# A minibinder for chorismate mutase, edit by edit

The target was chorismate mutase from Comamonadaceae.

Target sequence: MSQAINNVQHCTTMDDVRRHIDALDDVLVPLLVTRGGYMTQAARIKQDASQVRDEERIQAIVDRVRARTLIEGGEPDVMEAIYRSMMEAYIAHEHREFARLRQTAAHEG

Starting binder: NEEEERSKRILKKYSKELFEIRDEYYELKRENGGEVSEEDKRRIISDLEEVAEKFEREAPEDRPDLRRRFEAAADFFEKVVAQ

This is the structural model for those sequences.
């Protein structure tokens, strides 16, 4: 029987808590790696440095995530902070990759 | 159980409709340079209210927490649109 609406099981020991968190992270990490891959492809396709950061798109994502968190019974302020930090990390990494690739191309040319 | 599975299906069905209405709003905004007409805003808000009413009619009466969650999400999108 799936836990239809409340997905958090009651724990009585910290070992149980840690076990559940580790299992969730095993699911979350691959999803986040996949998400990062699509963000990297979007940055490659745009080609213009001025398009790497899209504030209107960022706010649209935040709005969607906050509403989804409310439906799931979670804390939207917490989820927004997580998503904004995640997106900043992806954007910062893509800026470093752009710089590295342009330096590589200049030396080869 | 079957009652939990039905509740999950109802929540999933109407969440999908809610997010489709939200997606339409942002597409209008993107297509019009970041602006949405007052007429389109009223239509989107009316659609959000209709989905919330459909969910309230079908939601299990012994789960008022689901009703509160969905209403909070719909109210949030209405506020985003009304800005």
């Amino acid at each position: 029987m799936s836990q239809a609406i409340n997905n958090v099981q009651h724990c009585t020991t910290m070992d149980d808590v840690r076990r559940h968190i580790d299992a969730l992270d095993d699911v979350l990490v691959p999803l986040l790696v996949t998400r990062g891959g699509y963000m990297t492809q979007a940055a490659r396709i745009k080609q213009d440095a001025s398009q790497v950061r899209d504030e209107e798109r960022i706010q649209a994502i935040v709005d969607r995530v906050r509403a989804r968190t409310l439906i799931e019974g979670g804390e939207p302020d917490v989820m927004e902070a997580i998503y904004r930090s995640m997106m900043e990390a992806y954007i910062a990494h893509e800026h470093r990759e752009f710089a590295r690739l342009r330096q590589t191309a200049a030396h080869e040319g | 159980n079957e009652e939990e599975e039905r509740s999950k299906r109802i929540l999933k069905k109407y969440s999908k409709e809610l997010f489709e209405i939200r997606d339409e709003y942002y597409e209008l905004k993107r297509e019009n340079g970041g602006e949405v007409s007052e007429e389109d805003k009223r239509r989107i808000i009316s659609d959000l209210e209709e989905v919330a009413e459909k969910f309230e009619r079908e939601a299990p009466e012994d789960r008022p927490d689901l009703r509160r969650r969905f209403e909070a999400a719909a109210d949030f999108f209405e506020k985003v649109v009304a800005q």

All structures and effects of edits described here were predicted by computation, not measured.

## Around target Ile71 and Ala67

The first variant was Leu11Glu + Arg63Lys. Binder Leu11, on helix 1, rested against target Ile71, while binder Arg63 lay in a loop without stable target contact. The result was a looser predicted binder than the starting design, which remained the reference. No reliable bound arrangement emerged, possibly because a carboxylate is a poor partner for isoleucine.

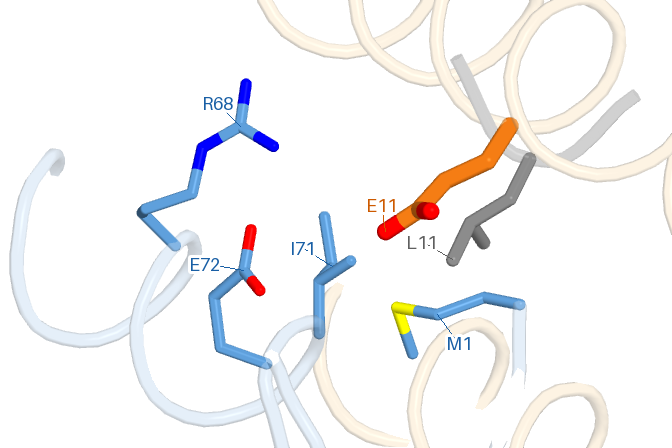
Leu11Glu near target Arg68, Ile71 and Glu72, with the old side chain gray, the new one orange and target residues blue. Dashes in these pictures mark polar contacts in a single prediction; the description keeps to bonds found in a majority of the models.

In Asp23Leu + Phe76Tyr, Asp23 had no lasting partner, whereas Phe76, on helix 3, covered target Asp63, Arg66 and Ala67. The edits made predicted binding far worse. The binder's placement became uncertain; burying a hydroxyl may have been costly, though losing the aspartate could also have mattered.

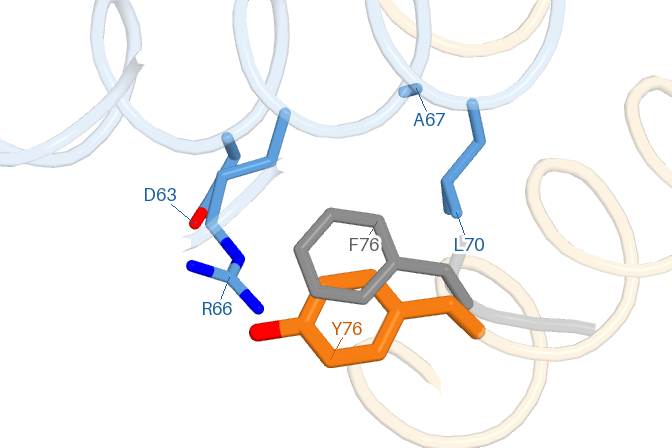
Phe76Tyr overlaid on the reference pose, with target Asp63, Arg66, Ala67 and Leu70.

Asn1Tyr + Glu5Asp changed two N-terminal residues that made no consistent target contact. This variant kept about the same predicted affinity. Neither replacement found a partner, which probably explained the indifference.

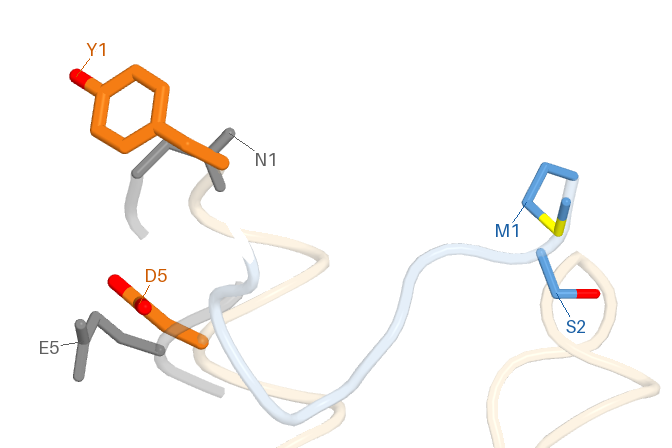
Asn1Tyr + Glu5Asp with target Met1 and Ser2.

Leu11Tyr + Phe76Leu altered both the contact with target Ile71 and the ring over target Asp63, Arg66 and Ala67. The complex was predicted to form far less readily. Its geometry was unresolved, but leucine may have covered too little surface, or tyrosine may have put a hydroxyl somewhere nonpolar.

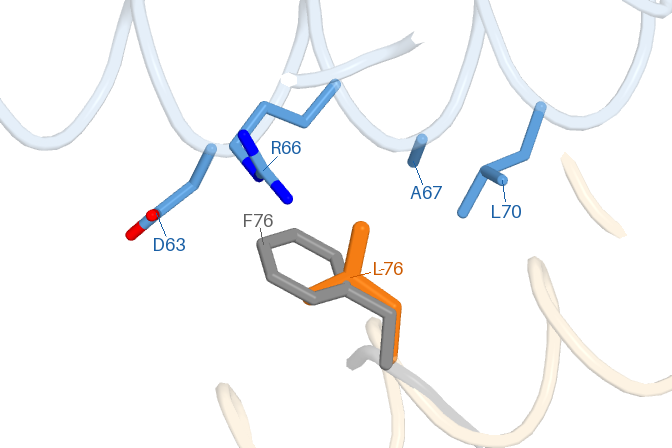
Phe76Leu with target Asp63, Arg66, Ala67 and Leu70.

Ala73Ser + Phe77Gly replaced two helix 3 residues touching target Ala67, with Ala73 also reaching target Ile71. The outcome for modelled engagement was a large loss. No dependable pose remained. Serine adds polarity, and glycine removes packing and destabilizes helices, so either could have contributed.

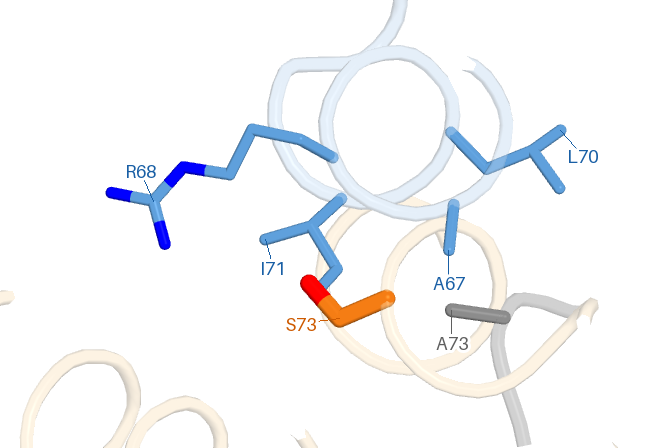
Ala73Ser overlaid on the reference pose, with target Ala67, Leu70 and Ile71.

## Along binder helix 1

In Ser7Asn + Arg9Ala, Ser7 only grazed target Ile5, and Arg9 had no regular partner. The edits did essentially nothing to predicted binding. Neither new residue held a contact, suggesting that the brush with target Ile5 had been worth little.

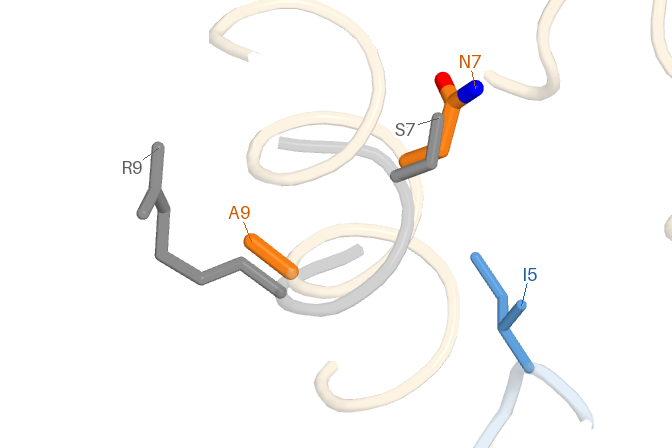
Ser7Asn + Arg9Ala with target Ile5.

Phe19Pro + Asp23Trp changed the unengaged Asp23 and a ring lying across target Arg64, Ala67, Arg68 and Ile71. The resulting binder was predicted to be much looser than the reference. It could not be placed reliably. Proline lacks the backbone NH needed for helical hydrogen bonding and plausibly distorted helix 1, although the tryptophan was not tested separately.

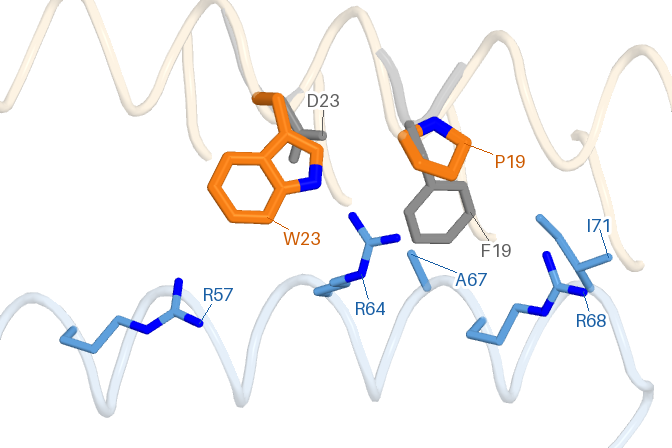
Phe19Pro + Asp23Trp overlaid on the reference pose, with target Arg64, Ala67, Arg68 and Ile71.

## Binder helix 3 and its neighbours

Leu66Tyr + Phe77Leu edited residues that touched target Ile5 and Ala67, respectively. The pair made the binder bind better in the prediction, and this variant became the reference. Leu77 still met target Ala67, while Tyr66 had no persistent contact. Elsewhere, binder Phe70 gained target Ile71 as Phe19 lost it, and Phe76 reached target Leu70. A smaller residue at 77 may have let helix 3 settle differently, but neither edit could be credited alone.

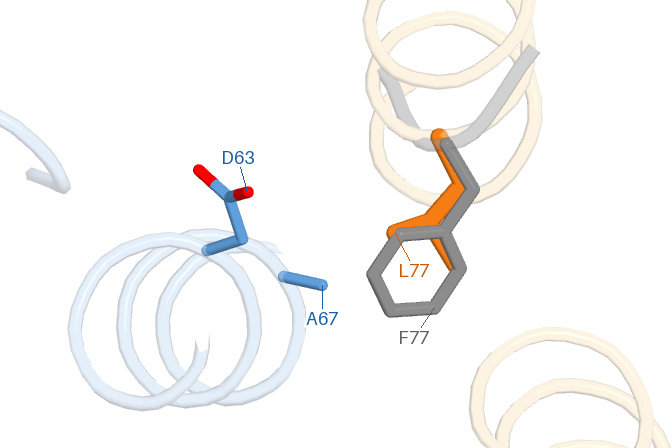
Phe77Leu with target Asp63 and Ala67.

Phe19Tyr + Ala73Met enlarged Phe19, now against target Arg64, Ala67 and Arg68, and Ala73, against target Ile71. The variant lost much of its predicted affinity. With no trustworthy structure, crowding by methionine and burial of the tyrosine hydroxyl were both possible explanations.

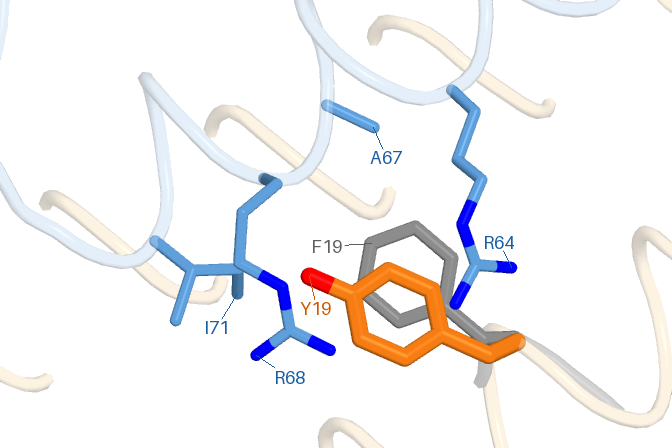
Phe19Tyr overlaid on the reference pose, with target Arg64, Ala67, Arg68 and Ile71.

Leu11Thr + Phe70Glu replaced two side chains that leaned on target Ile71. The complex was expected to form much less readily. Its arrangement was uncertain, but both replacements were more polar and probably stripped hydrophobic cover from that isoleucine.

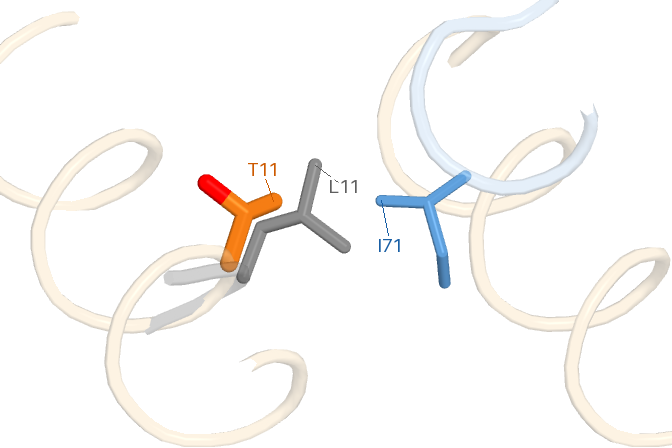
Leu11Thr overlaid on the reference pose, with target Ile71.

Asp65Glu + Arg69Leu paired a position lacking stable contacts with a busy one. Binder Arg69 touched target Ile5, Ile71, Glu72 and Gly73, and hydrogen-bonded to the backbone of target Ile71 and Glu72. The predicted outcome was a large loss of engagement. No clear pose survived, plausibly because a leucine side chain cannot donate hydrogen bonds to the carbonyls exposed at a helix end.

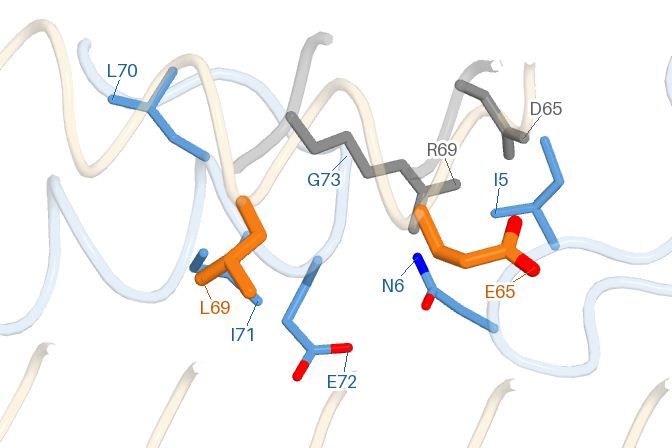
Asp65Glu + Arg69Leu overlaid on the reference pose, with target Ile5, Ile71, Glu72 and Gly73.

Arg69Leu + Leu77Tyr replaced the same arginine along with the leucine on target Ala67. This sharply reduced predicted binding, again leaving the placement unsettled. Two losses sharing Arg69Leu pointed toward the arginine, without excluding effects from its companion edits.

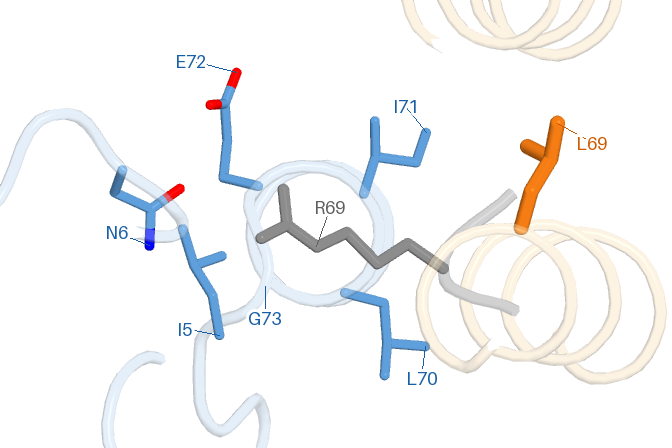
Arg69Leu with target Ile5, Ile71, Glu72 and Gly73.

## The target helix from Ala60 to Ile71

In Phe76Trp + Val80His, the original ring spanned target Asp63, Arg66, Ala67 and Leu70, and the valine touched target Asp63. The result was a far looser predicted binder. No new contacts could be assigned with confidence. Enlarging two residues a helical turn apart may have crowded the site, or histidine may simply have suited position 80 poorly.

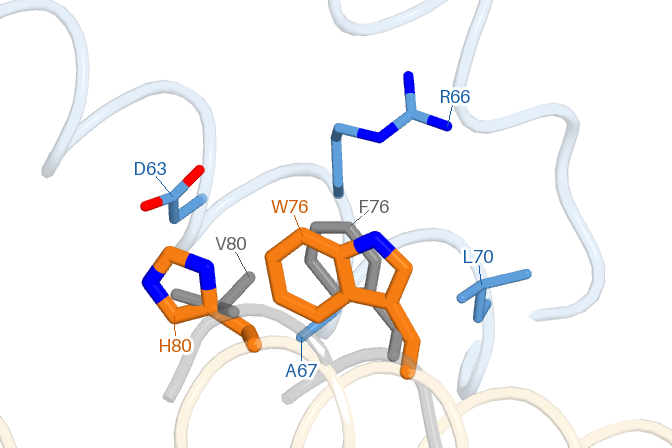
Phe76Trp + Val80His with target Asp63, Arg66, Ala67 and Leu70.

Phe19Met + Val51Ala changed the ring on target Arg64, Ala67 and Arg68, and a helix 2 valine without sustained target contact. The edits made modelled binding much worse. Met19 retained only target Arg64, and binder Leu11 and Phe70 both left target Ile71. Trimming Val51 might have weakened the support behind the binding helices, though its effect was not isolated.

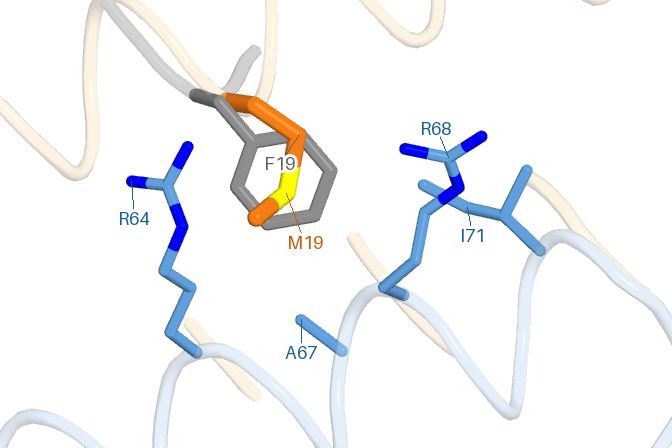
Phe19Met with target Arg64, Ala67, Arg68 and Ile71.

Phe19Met + Arg22Phe replaced that ring again, together with an arginine that hydrogen-bonded to the backbone of target Ala60 and lay against the like-charged target Arg64. This variant gained predicted affinity and became the reference. Met19 touched target Arg64 and Ala67, and Phe22 met target Asp63. Binder Lys29 and Ala73 picked up target Glu56 and Ala67, respectively, while Phe70 lost target Ile71. Relief of charge repulsion probably outweighed the lost hydrogen bond. The contrast with the preceding variant suggested that the fate of Met19 designs depended on the accompanying edit.

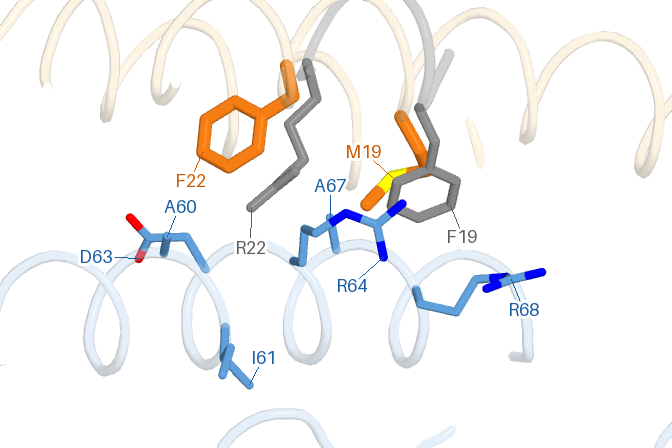
Phe19Met + Arg22Phe with target Ala60, Asp63, Arg64 and Ala67.

Leu11Glu + Val80Ala altered the residues resting on target Ile71 and Asp63, respectively. The complex was predicted to form far less readily. Glu11 held no contact, Ala80 only brushed target Asp63, and binder Tyr26 stopped packing against that aspartate, although Tyr66 reached target Ile71. Thinner packing at both ends of the site was the likely cause.

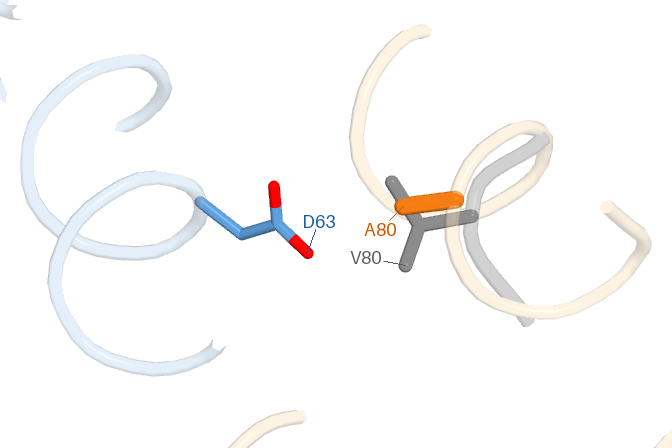
Val80Ala with target Asp63.

Leu11Phe + Tyr26Leu + Phe76Trp involved both binding helices. Leu11 touched target Ile71; Tyr26 lay along target Glu56, Ala60 and Asp63, hydrogen-bonding to the last; and Phe76 covered target Asp63, Arg66 and Ala67. The outcome for predicted engagement was an improvement, and all three edits entered the reference.

Phe11 bridged target Ile5 and Ile71, while Leu26 kept only target Ala60. Trp76 preserved the old ring's contacts, added target Leu70 and hydrogen-bonded to the backbone of target Asp63. Binder Met19 gained target Ile71, while Lys29 and Ala73 lost their recently acquired contacts. Broader aromatic packing and the indole NH may both have helped. Tryptophan was evidently acceptable here, which turned suspicion for its earlier loss toward Val80His or the different surroundings.

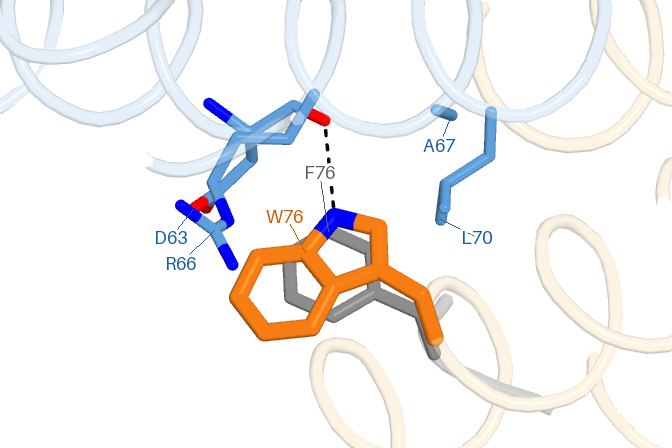
Phe76Trp with target Asp63, Arg66, Ala67 and Leu70.

Phe11Ile + Leu77His replaced the ring between target Ile5 and Ile71 and the leucine on target Ala67. It greatly reduced predicted binding relative to the reference. Ile11 reached only target Ile5, and His77 stayed on target Ala67. Binder Asp23 and Leu26 gained target Arg64, and Tyr66 gained target Ile5. These additions apparently could not offset reduced cover of target Ile71, a polar ring against alanine, or both.

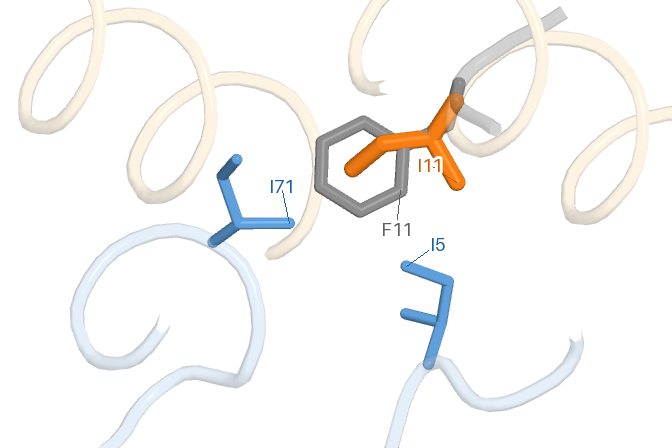
Phe11Ile with target Ile5 and Ile71.

## The whole interface

The best design carried Leu11Phe + Phe19Met + Arg22Phe + Tyr26Leu + Leu66Tyr + Phe76Trp + Phe77Leu. It was predicted to bind far better than the start, with a confidently modelled interface.

Final binder: NEEEERSKRIFKKYSKELMEIFDEYLELKRENGGEVSEEDKRRIISDLEEVAEKFEREAPEDRPDYRRRFEAAADWLEKVVAQ

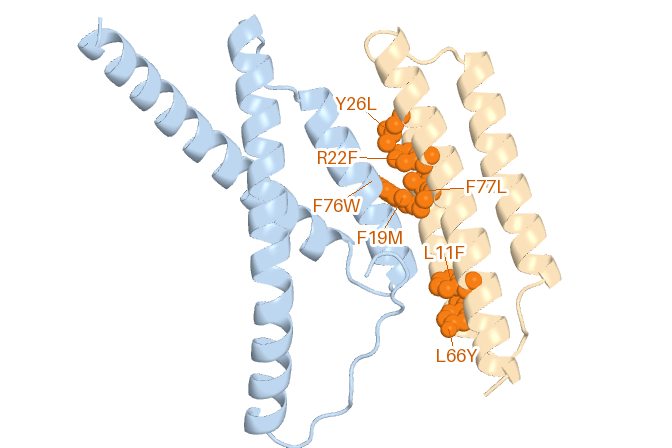
The final complex, with the target pale blue, the binder pale orange and side chains that differ from the start as orange spheres.

The predictions favored a largely nonpolar face, built from binder helices 1 and 3, against the target helix from Ala60 to Ile71. On helix 1, this meant phenylalanine at 11 to span target Ile5 and Ile71, hydrophobic side chains at 19 and 26, and an uncharged ring at 22 beside target Arg64. Polar contacts accompanied these in the final model: binder Lys12 hydrogen-bonded to the backbone of target Gln3, and binder Asp23 formed a salt bridge with target Arg64.

On helix 3, the favored design had arginine at 69 by the end of the target helix, alanines at 72 and 73 against target Leu70 and Ile71, tryptophan at 76 for packing and a backbone hydrogen bond, and aliphatic residues at 77 and 80.

The predictions disfavored variants with polar side chains at 11, 77 or 80, proline at 19, glutamate at 70, a shortened Val51 or Val80, or replacements for Arg69 or Ala73. Because edits always came in combination, each of these single-position preferences remained an inference.